# A nanobody against Leuconostoc acylphosphatase

The starting design is a nanobody (VHH) of 119 residues, set against acylphosphatase from Leuconostoc with all three CDR loops and part of its framework.

Target sequence: MKSYQVNVFGIVQGVGFRWFAQQTARTYHIVGWVKNESNGSVLMHIQGKETDIIDFIATIQQGTGFSRVDKIIKEVIIPFDANSFAIR

Starting nanobody: QVKLEESGGGLVQAGRSLRLSCAASEHFSNLFAVGWFRQAPGKERESVAVIVIIDDSISYADSVKGRFTISRDNAKKTLYLQMNSLKPEDTAVYYCAALSRSNPSAASWGQGTQVTVSS

The predicted pose of the binder on its target:
Amino acid sequence: MKSYQVNVFGIVQGVGFRWFAQQTARTYHIVGWVKNESNGSVLMHIQGKETDIIDFIATIQQGTGFSRVDKIIKEVIIPFDANSFAIR
Amino acid sequence: QVKLEESGGGLVQAGRSLRLSCAASEHFSNLFAVGWFRQAPGKERESVAVIVIIDDSISYADSVKGRFTISRDNAKKTLYLQMNSLKPEDTAVYYCAALSRSNPSAASWGQGTQVTVSS
């Protein structure tokens, strides 16, 4: 199990991206949360198996047909307790 | 692949209203998101309004907030854009678009309908 802070930049707000992240998290058994940031980015805390996180990030990089992902910054963080993936 | 057909565009004076419609070939329950986009000459296509189907959450571009309203009729499989207080800068081709639940990475697009706002 690994835990990361993930920040996604581009055209990622107002385009269904947080719901896309939540559905992707359900597919890959990722827990944590996602929220919109005032600078236009999407911020997540994610936790799961490393192989599932790799697949989650690859899917997030692809984005939705309404979005454009320009950059993803991933940083290791301290493990946290969560049993779902929430939209904040 | 969902098919989308826009209607309701035309020439309209500034300050007036126009309502766009988009007929979809599938029920909205099969879709992840639907929305309206627009493209003015020489500019990139931009989001105008989007509905995420699961929770009916709605987002608007800042430039249209308070003037435009997106809505849908599930029984008729139709998406609407009510455009009030139209301005010359709203002149564009308006596109209906959808993301399927099975492949949200690729959008389906309508052919577009021209909206021209004269002063």

All structures and outcomes described here come from computation, and none has been measured in an experiment. Numbering runs sequentially along each chain and follows no antibody scheme.

The binder's Ala33, Phe37, Val50, Ala97, Leu99 and Ala107 gather around Phe66, in a target loop. Beside it, binder Pro104 and Ser105 make backbone-to-backbone hydrogen bonds with target Gly65. A target helix presents Trp19 and Phe20 to the CDRs, and another target loop, Gly14 to Gly16, lies by CDR2.

Each step mutates the baseline, meaning the best design so far, and is judged against it.

## CDR1 and the Trp19 helix

Step 1 is F32Y, which adds a hydroxyl to the binder ring resting on target Trp19 and Phe20. The mutation is predicted to weaken binding. Tyr32 lies against target Gly16 and Trp19 and hydrogen-bonds to the backbone of Gly16 and Phe20, but binder Asp55 loses its hydrogen bond and packing with Trp19. The new bonds may not repay the cost of taking a hydroxyl out of water.

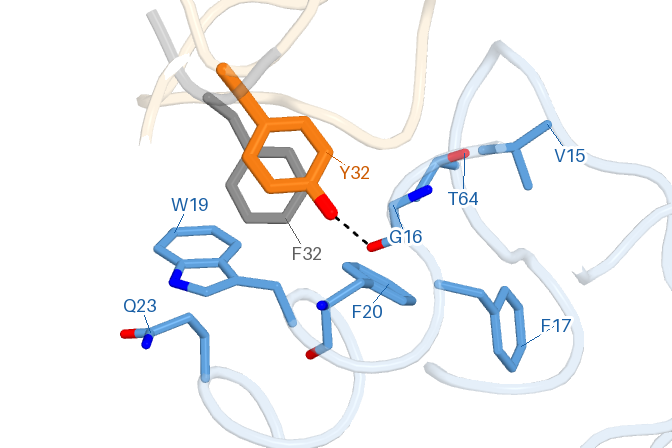
F32Y, with the old side chain in gray, the new one in orange, and target residues including Gly16, Trp19 and Phe20 in blue. These views use one predicted model apiece and draw its polar contacts as dashes; the discussion ignores those that don't recur across predictions.

Step 2, F32M/S59Q, replaces the same ring along with binder Ser59, which touches target Gly14. The result is a poorer predicted binder. Gln59 keeps that contact, while Met32 only grazes target Gly16, Trp19 and Gln23. A flexible methionine may settle poorly here, though the two mutations cannot be separated.

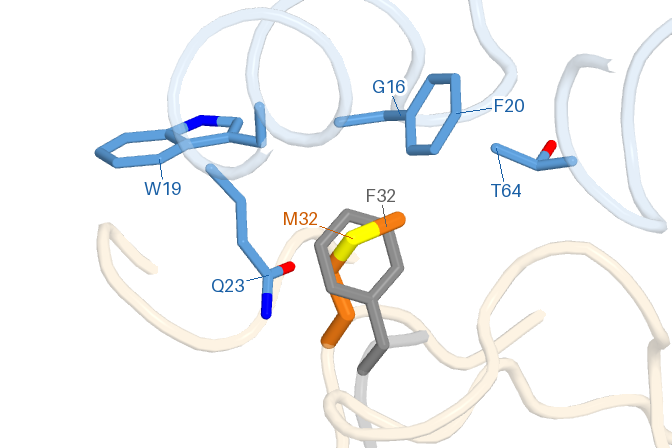
F32M among target Gly16, Trp19, Phe20 and Gln23.

In step 3, F32E puts a carboxylate where the ring meets target Trp19 and Phe20. It scores below the baseline. Glu32 still touches Trp19, and binder Ser47 and Val50 gain contacts with target Gly14 and Val15, respectively. However, binder Asp55 leaves Trp19 and Pro104 leaves Phe20. A charge probably sits badly against this aromatic surface.

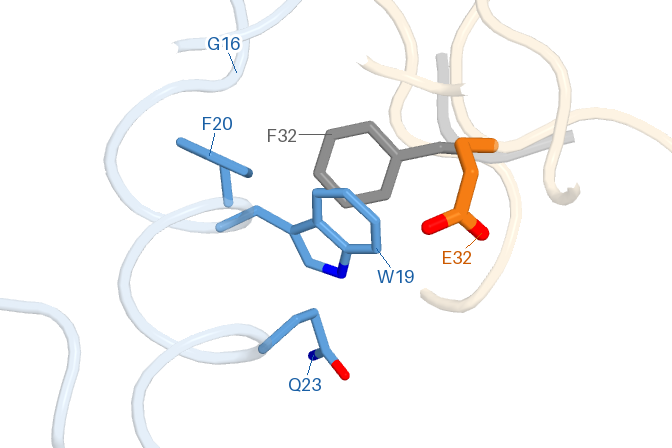
F32E beside target Trp19 and Phe20.

Step 4, F32V, trades that ring for a small, branched hydrocarbon. This is a predicted gain, and it becomes the baseline. Val32 packs against target Trp19, as binder Pro104 now does. Binder Val52 shifts from Trp19 to target Gly14, and Asp55 exchanges its Trp19 contacts for a salt bridge with target Arg18. A branched aliphatic group seems to cover the tryptophan while letting its neighbours rearrange.

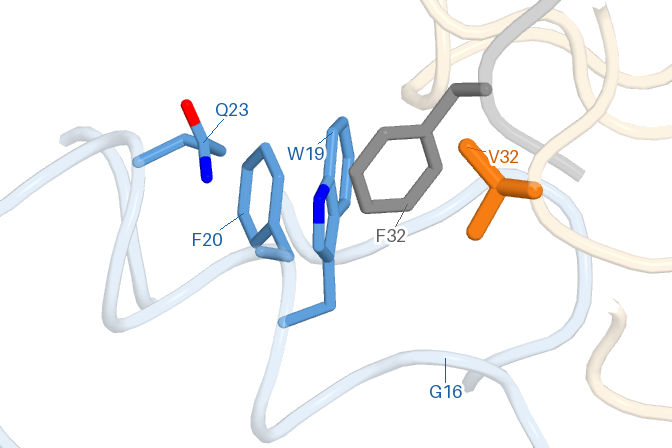
F32V with target Gly16, Trp19, Phe20 and Gln23.

## CDR2 and CDR3 across the site

Step 5 makes V52Y in CDR2, where the valine lies against target Gly14 and Gly16. The predicted loss is large. The variant cannot be placed on the target reliably, so its contacts are unknown. Glycines let a partner come very close to the backbone, and there is probably no room for a tyrosine ring.

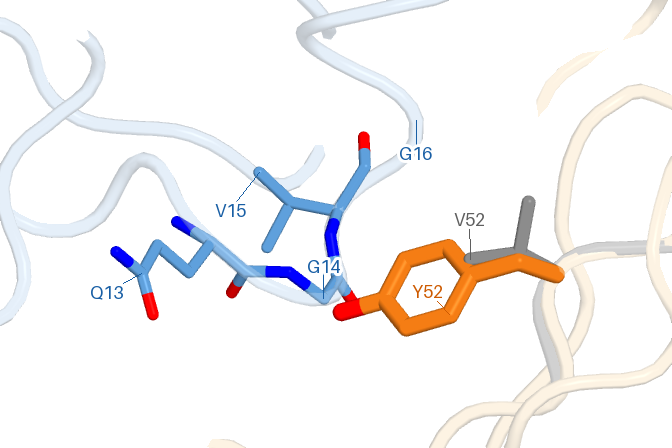
V52Y laid onto the earlier design's pose, near target Gln13 to Gly16.

Step 6, A98K, lengthens and charges a CDR3 residue that only brushes target Phe66. Predicted binding is essentially unchanged, and the baseline keeps its alanine. Lys98 is just as marginal a contact, and binder Leu99 loses touch with target Thr64. This side chain probably contributes little to the interface.

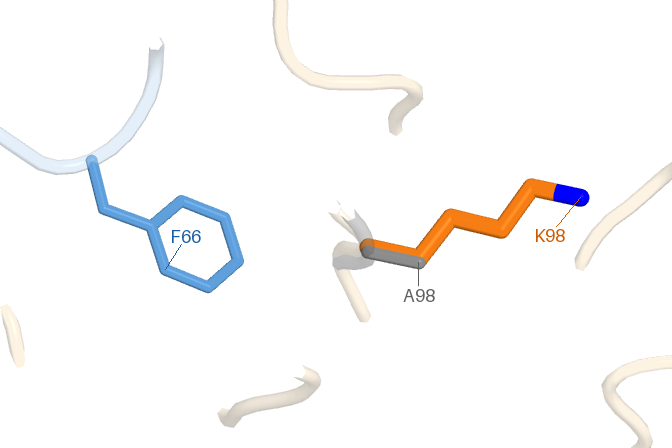
A98K and target Phe66.

Step 7 combines I54S/P104G. In the baseline, binder Ile54 touches target Trp19, while Pro104 rests on target Trp19 and Phe20 and shares a backbone hydrogen bond with Gly65. The pair scores far below the baseline. Neither new residue holds a lasting contact. Binder Ser105 gains packing on target Thr64 but loses its hydrogen bond to Gly63, binder Leu99 leaves target Gly65, and the Asp55 salt bridge breaks. Less hydrophobic surface and a looser CDR3 are both plausible causes, and their shares are unknown.

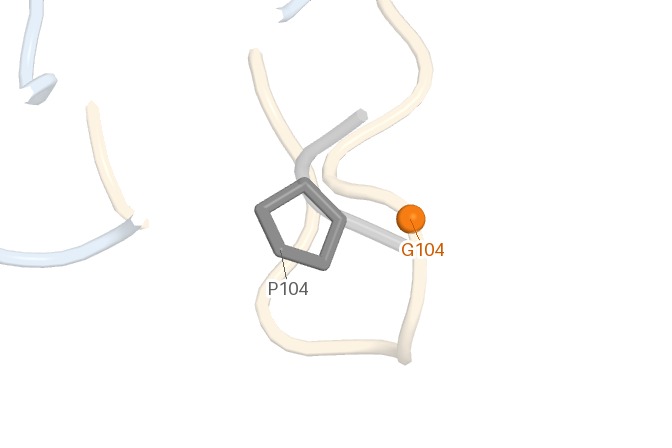
P104G, with the old binder laid onto the new pose and no target residue near enough to draw.

Step 8, I54V, removes one carbon from the isoleucine on target Trp19. It is predicted to strengthen binding and joins F32V in the baseline. Val54 keeps the Trp19 contact, and binder Val52 gains one with target Val15. The shorter side chain may let CDR2 settle closer to the target.

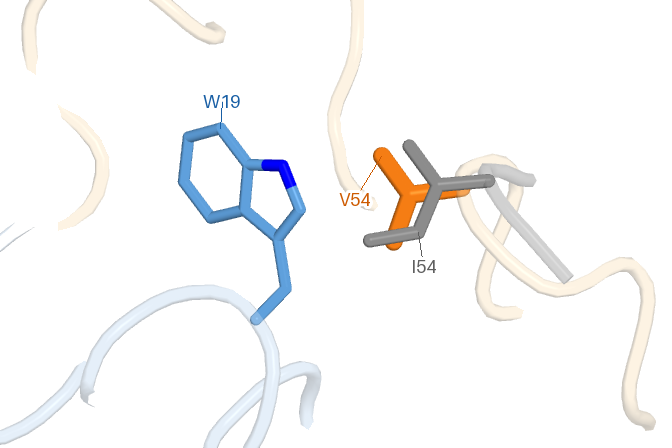
I54V against target Trp19.

## The pocket around Phe66

Step 9 is V50W/R101M. Binder Val50 packs against target Phe66, and Arg101 makes only glancing contact with target Trp19. The variant is a much poorer predicted binder. Trp50 gives up Phe66 and hydrogen-bonds to the backbone of target Gly14. Met101 settles on Trp19, and binder Ser105 loses its bond to target Gly63. An indole may be too large for the pocket, although the methionine could also contribute.

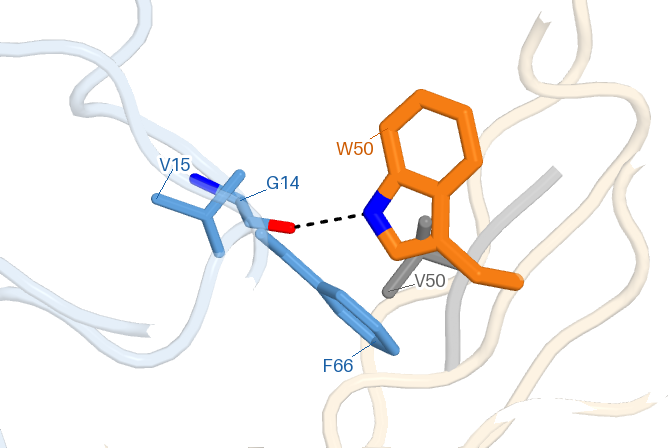
V50W with target Gly14, Val15 and Phe66.

In step 10, L99W enlarges the CDR3 leucine that spans target Thr64, Gly65 and Phe66. Predicted binding weakens sharply. No dependable arrangement of the complex emerges, so there are no new contacts to read. The leucine presumably fills a space that cannot take a broad, rigid ring system.

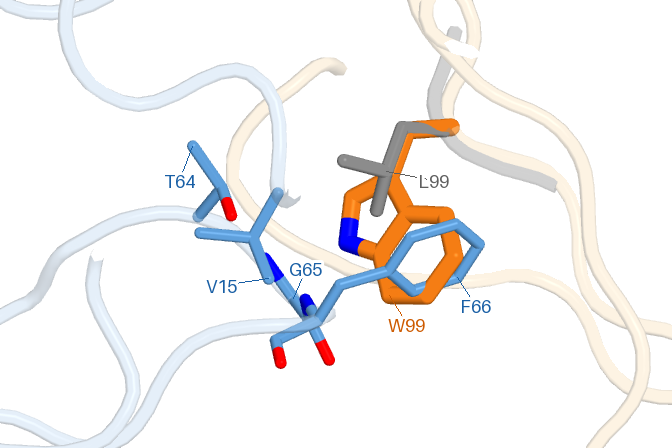
L99W laid onto the earlier design's pose, by target Val15, Thr64, Gly65 and Phe66.

Step 11, V50I/A106R, changes the valine on target Phe66 and a CDR3 alanine that skims target Gly65. The pair scores above the baseline, and both mutations are carried forward. Ile50 still meets Phe66, and Arg106 still only skims Gly65, so the contacts do not explain the gain. Isoleucine might fill the pocket more fully, but neither mutation can be credited alone.

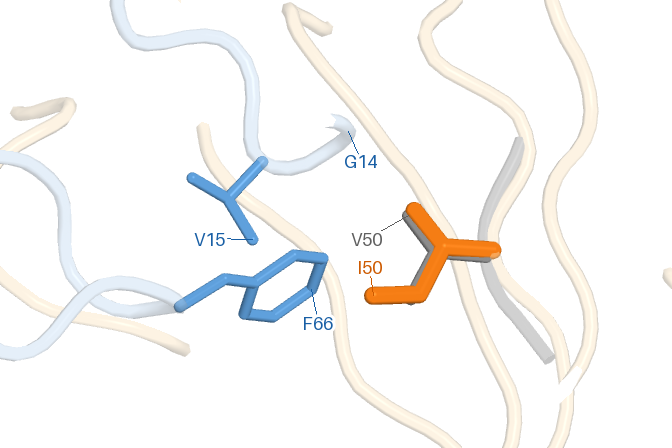
V50I near target Gly14, Val15 and Phe66.

Step 12 tests I50F, placing a ring where the isoleucine meets target Phe66. A large predicted loss follows. Phe50 lies on target Gly14, Val15 and Gly16 instead of Phe66, and binder Val52 loses Gly14. As with tryptophan at this position, the ring appears not to fit the pocket and to intrude on the neighbouring loop.

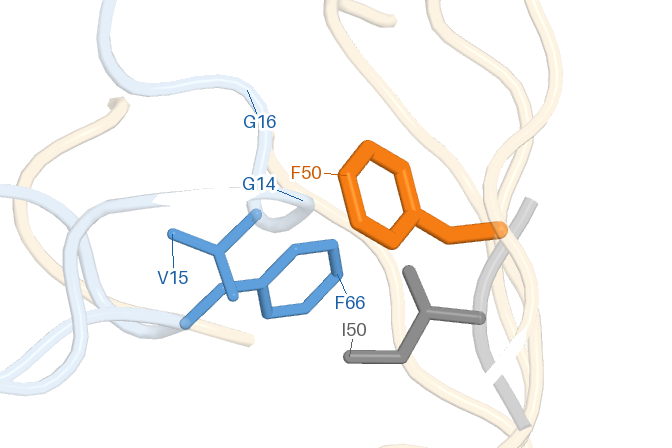
I50F with target Gly14 to Gly16 and Phe66.

## The helix face and the Gly65 loop

Step 13, V32F, swaps the valine on target Trp19 for the original phenylalanine. This is predicted to weaken binding. The ring reaches target Gly16, Trp19 and Phe20, and binder Asp55 returns to Trp19 at the expense of its salt bridge with Arg18. Binder Val52 and Leu99 lose target Gly14 and Thr64, respectively. This largely mirrors step 4 and suggests that the ring's extra contacts cost more elsewhere than they provide.

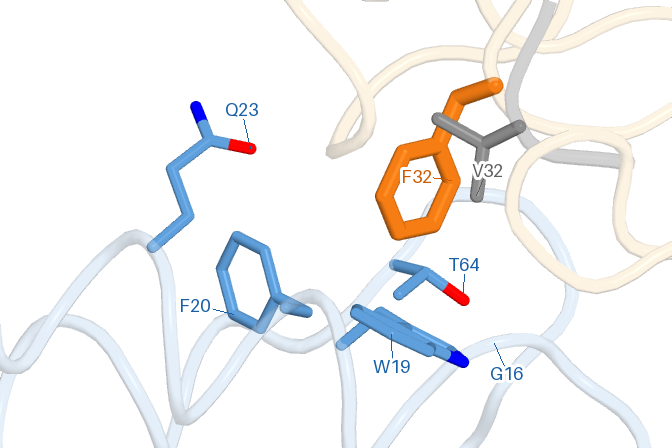
V32F among target Gly16, Trp19, Phe20 and Thr64.

Step 14, L99N, replaces the leucine on target Thr64, Gly65 and Phe66 with a polar residue of similar size. The variant is a poorer predicted binder. Asn99 makes only faint contact with that stretch. Taken with step 10, this suggests that the position needs both a nonpolar surface and a suitable size.

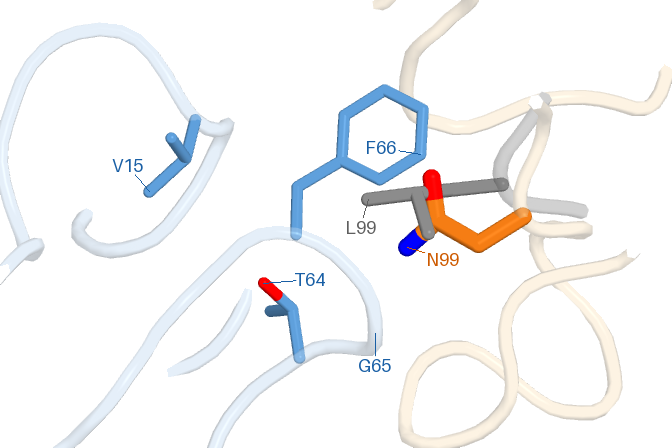
L99N beside target Thr64, Gly65 and Phe66.

Step 15 is V32F/S105A. Binder Val32 touches target Trp19, while Ser105 hydrogen-bonds to the backbone of target Gly63 and Gly65. The combination scores far below the baseline. Phe32 makes the same contacts as in step 13, with the same losses elsewhere. Ala105 keeps the Gly65 bond and touches target Gln62, but has no hydroxyl for Gly63. Because the drop exceeds that of V32F alone, the serine's hydrogen bond probably matters.

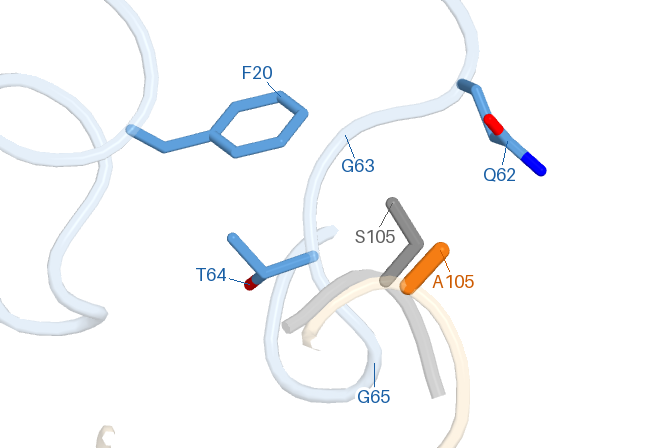
S105A with target Phe20 and Gln62 to Gly65.

In step 16, V54M puts a longer, unbranched chain in place of the CDR2 valine on target Trp19. The outcome is a predicted loss. Met54 also touches Trp19, so the contacts offer no explanation. Ordering a flexible side chain may cost more without adding useful packing.

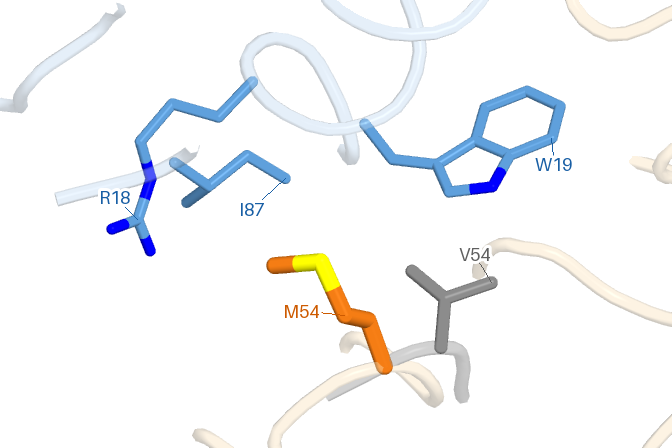
V54M near target Arg18, Trp19 and Ile87.

Step 17, V34P, alters a CDR1 residue at the very edge of contact with target Phe66. It scores below the baseline. Pro34 is equally peripheral, but binder Arg101, which rests on target Trp19 in the current baseline, loses that contact. Proline restricts the backbone and removes an amide hydrogen, so the effect may travel through the nanobody's own fold.

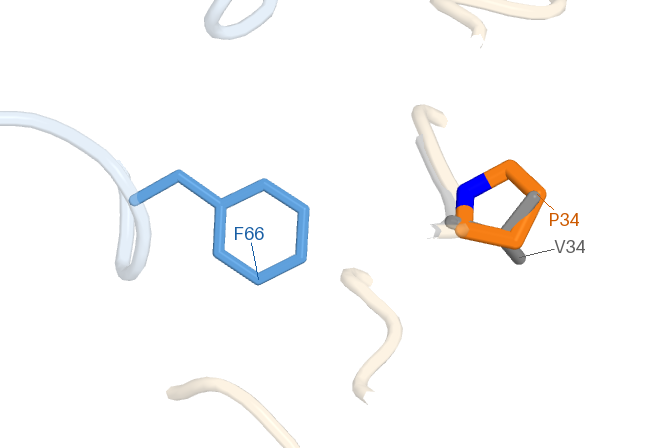
V34P and target Phe66.

Step 18, V32L, adds a carbon to the CDR1 valine on target Trp19. Predicted binding stays about level, and valine is retained. Leu32 touches target Gly16 as well as Trp19, while binder Leu99 loses target Thr64 and Pro104 loses Trp19. These shifts may offset each other, leaving either branched aliphatic residue acceptable.

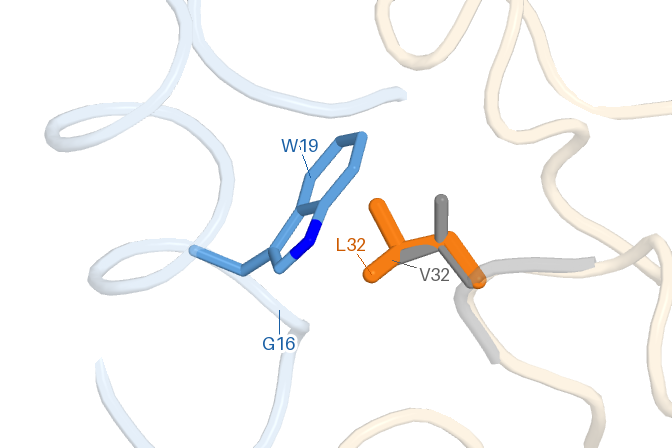
V32L against target Gly16 and Trp19.

## The interface as a whole

The best design is the baseline reached at step 11, carrying F32V/V50I/I54V/A106R. It is a far better predicted binder than the starting design, and its interface is modelled with confidence.

Final nanobody: QVKLEESGGGLVQAGRSLRLSCAASEHFSNLVAVGWFRQAPGKERESVAIIVIVDDSISYADSVKGRFTISRDNAKKTLYLQMNSLKPEDTAVYYCAALSRSNPSRASWGQGTQVTVSS

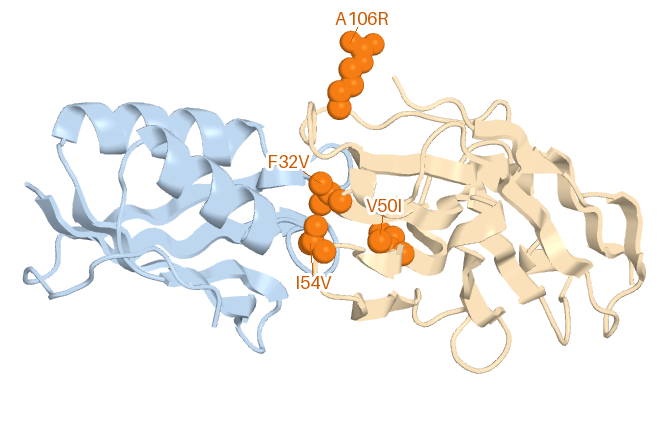
The final complex, with the target in pale blue, the binder in pale orange, and the side chains changed by F32V/V50I/I54V/A106R as orange spheres.

The predictions favor a snug hydrophobic pocket for target Phe66, built from binder Ala33, Phe37, Ile50, Ala97, Leu99 and Ala107. Of these, only positions 50 and 99 are tested, and both suit medium-sized aliphatic residues. Against target Trp19, compact branched side chains do best: valine or leucine at binder position 32, and valine at 54. Binder Val52 likewise suits the close approach to target Gly14 through Gly16.

Polar contacts frame this packing. Binder Asp55 pairs with target Arg18, and Ser105 bonds to the backbone of target Gly63 and Gly65. Binder Pro104 also bonds to Gly65 while covering target Phe20 and, together with Arg101, Trp19. Binder Arg106 is carried along without separate evidence of its value.

The predictions argue against aromatic rings at binder positions 32, 50, 52 and 99, glutamate at 32, asparagine at 99, methionine at 54 and proline at 34. Paired mutations also suggest keeping Pro104 and Ser105. On this surface, they favor modest nonpolar side chains that leave their neighbours' contacts intact.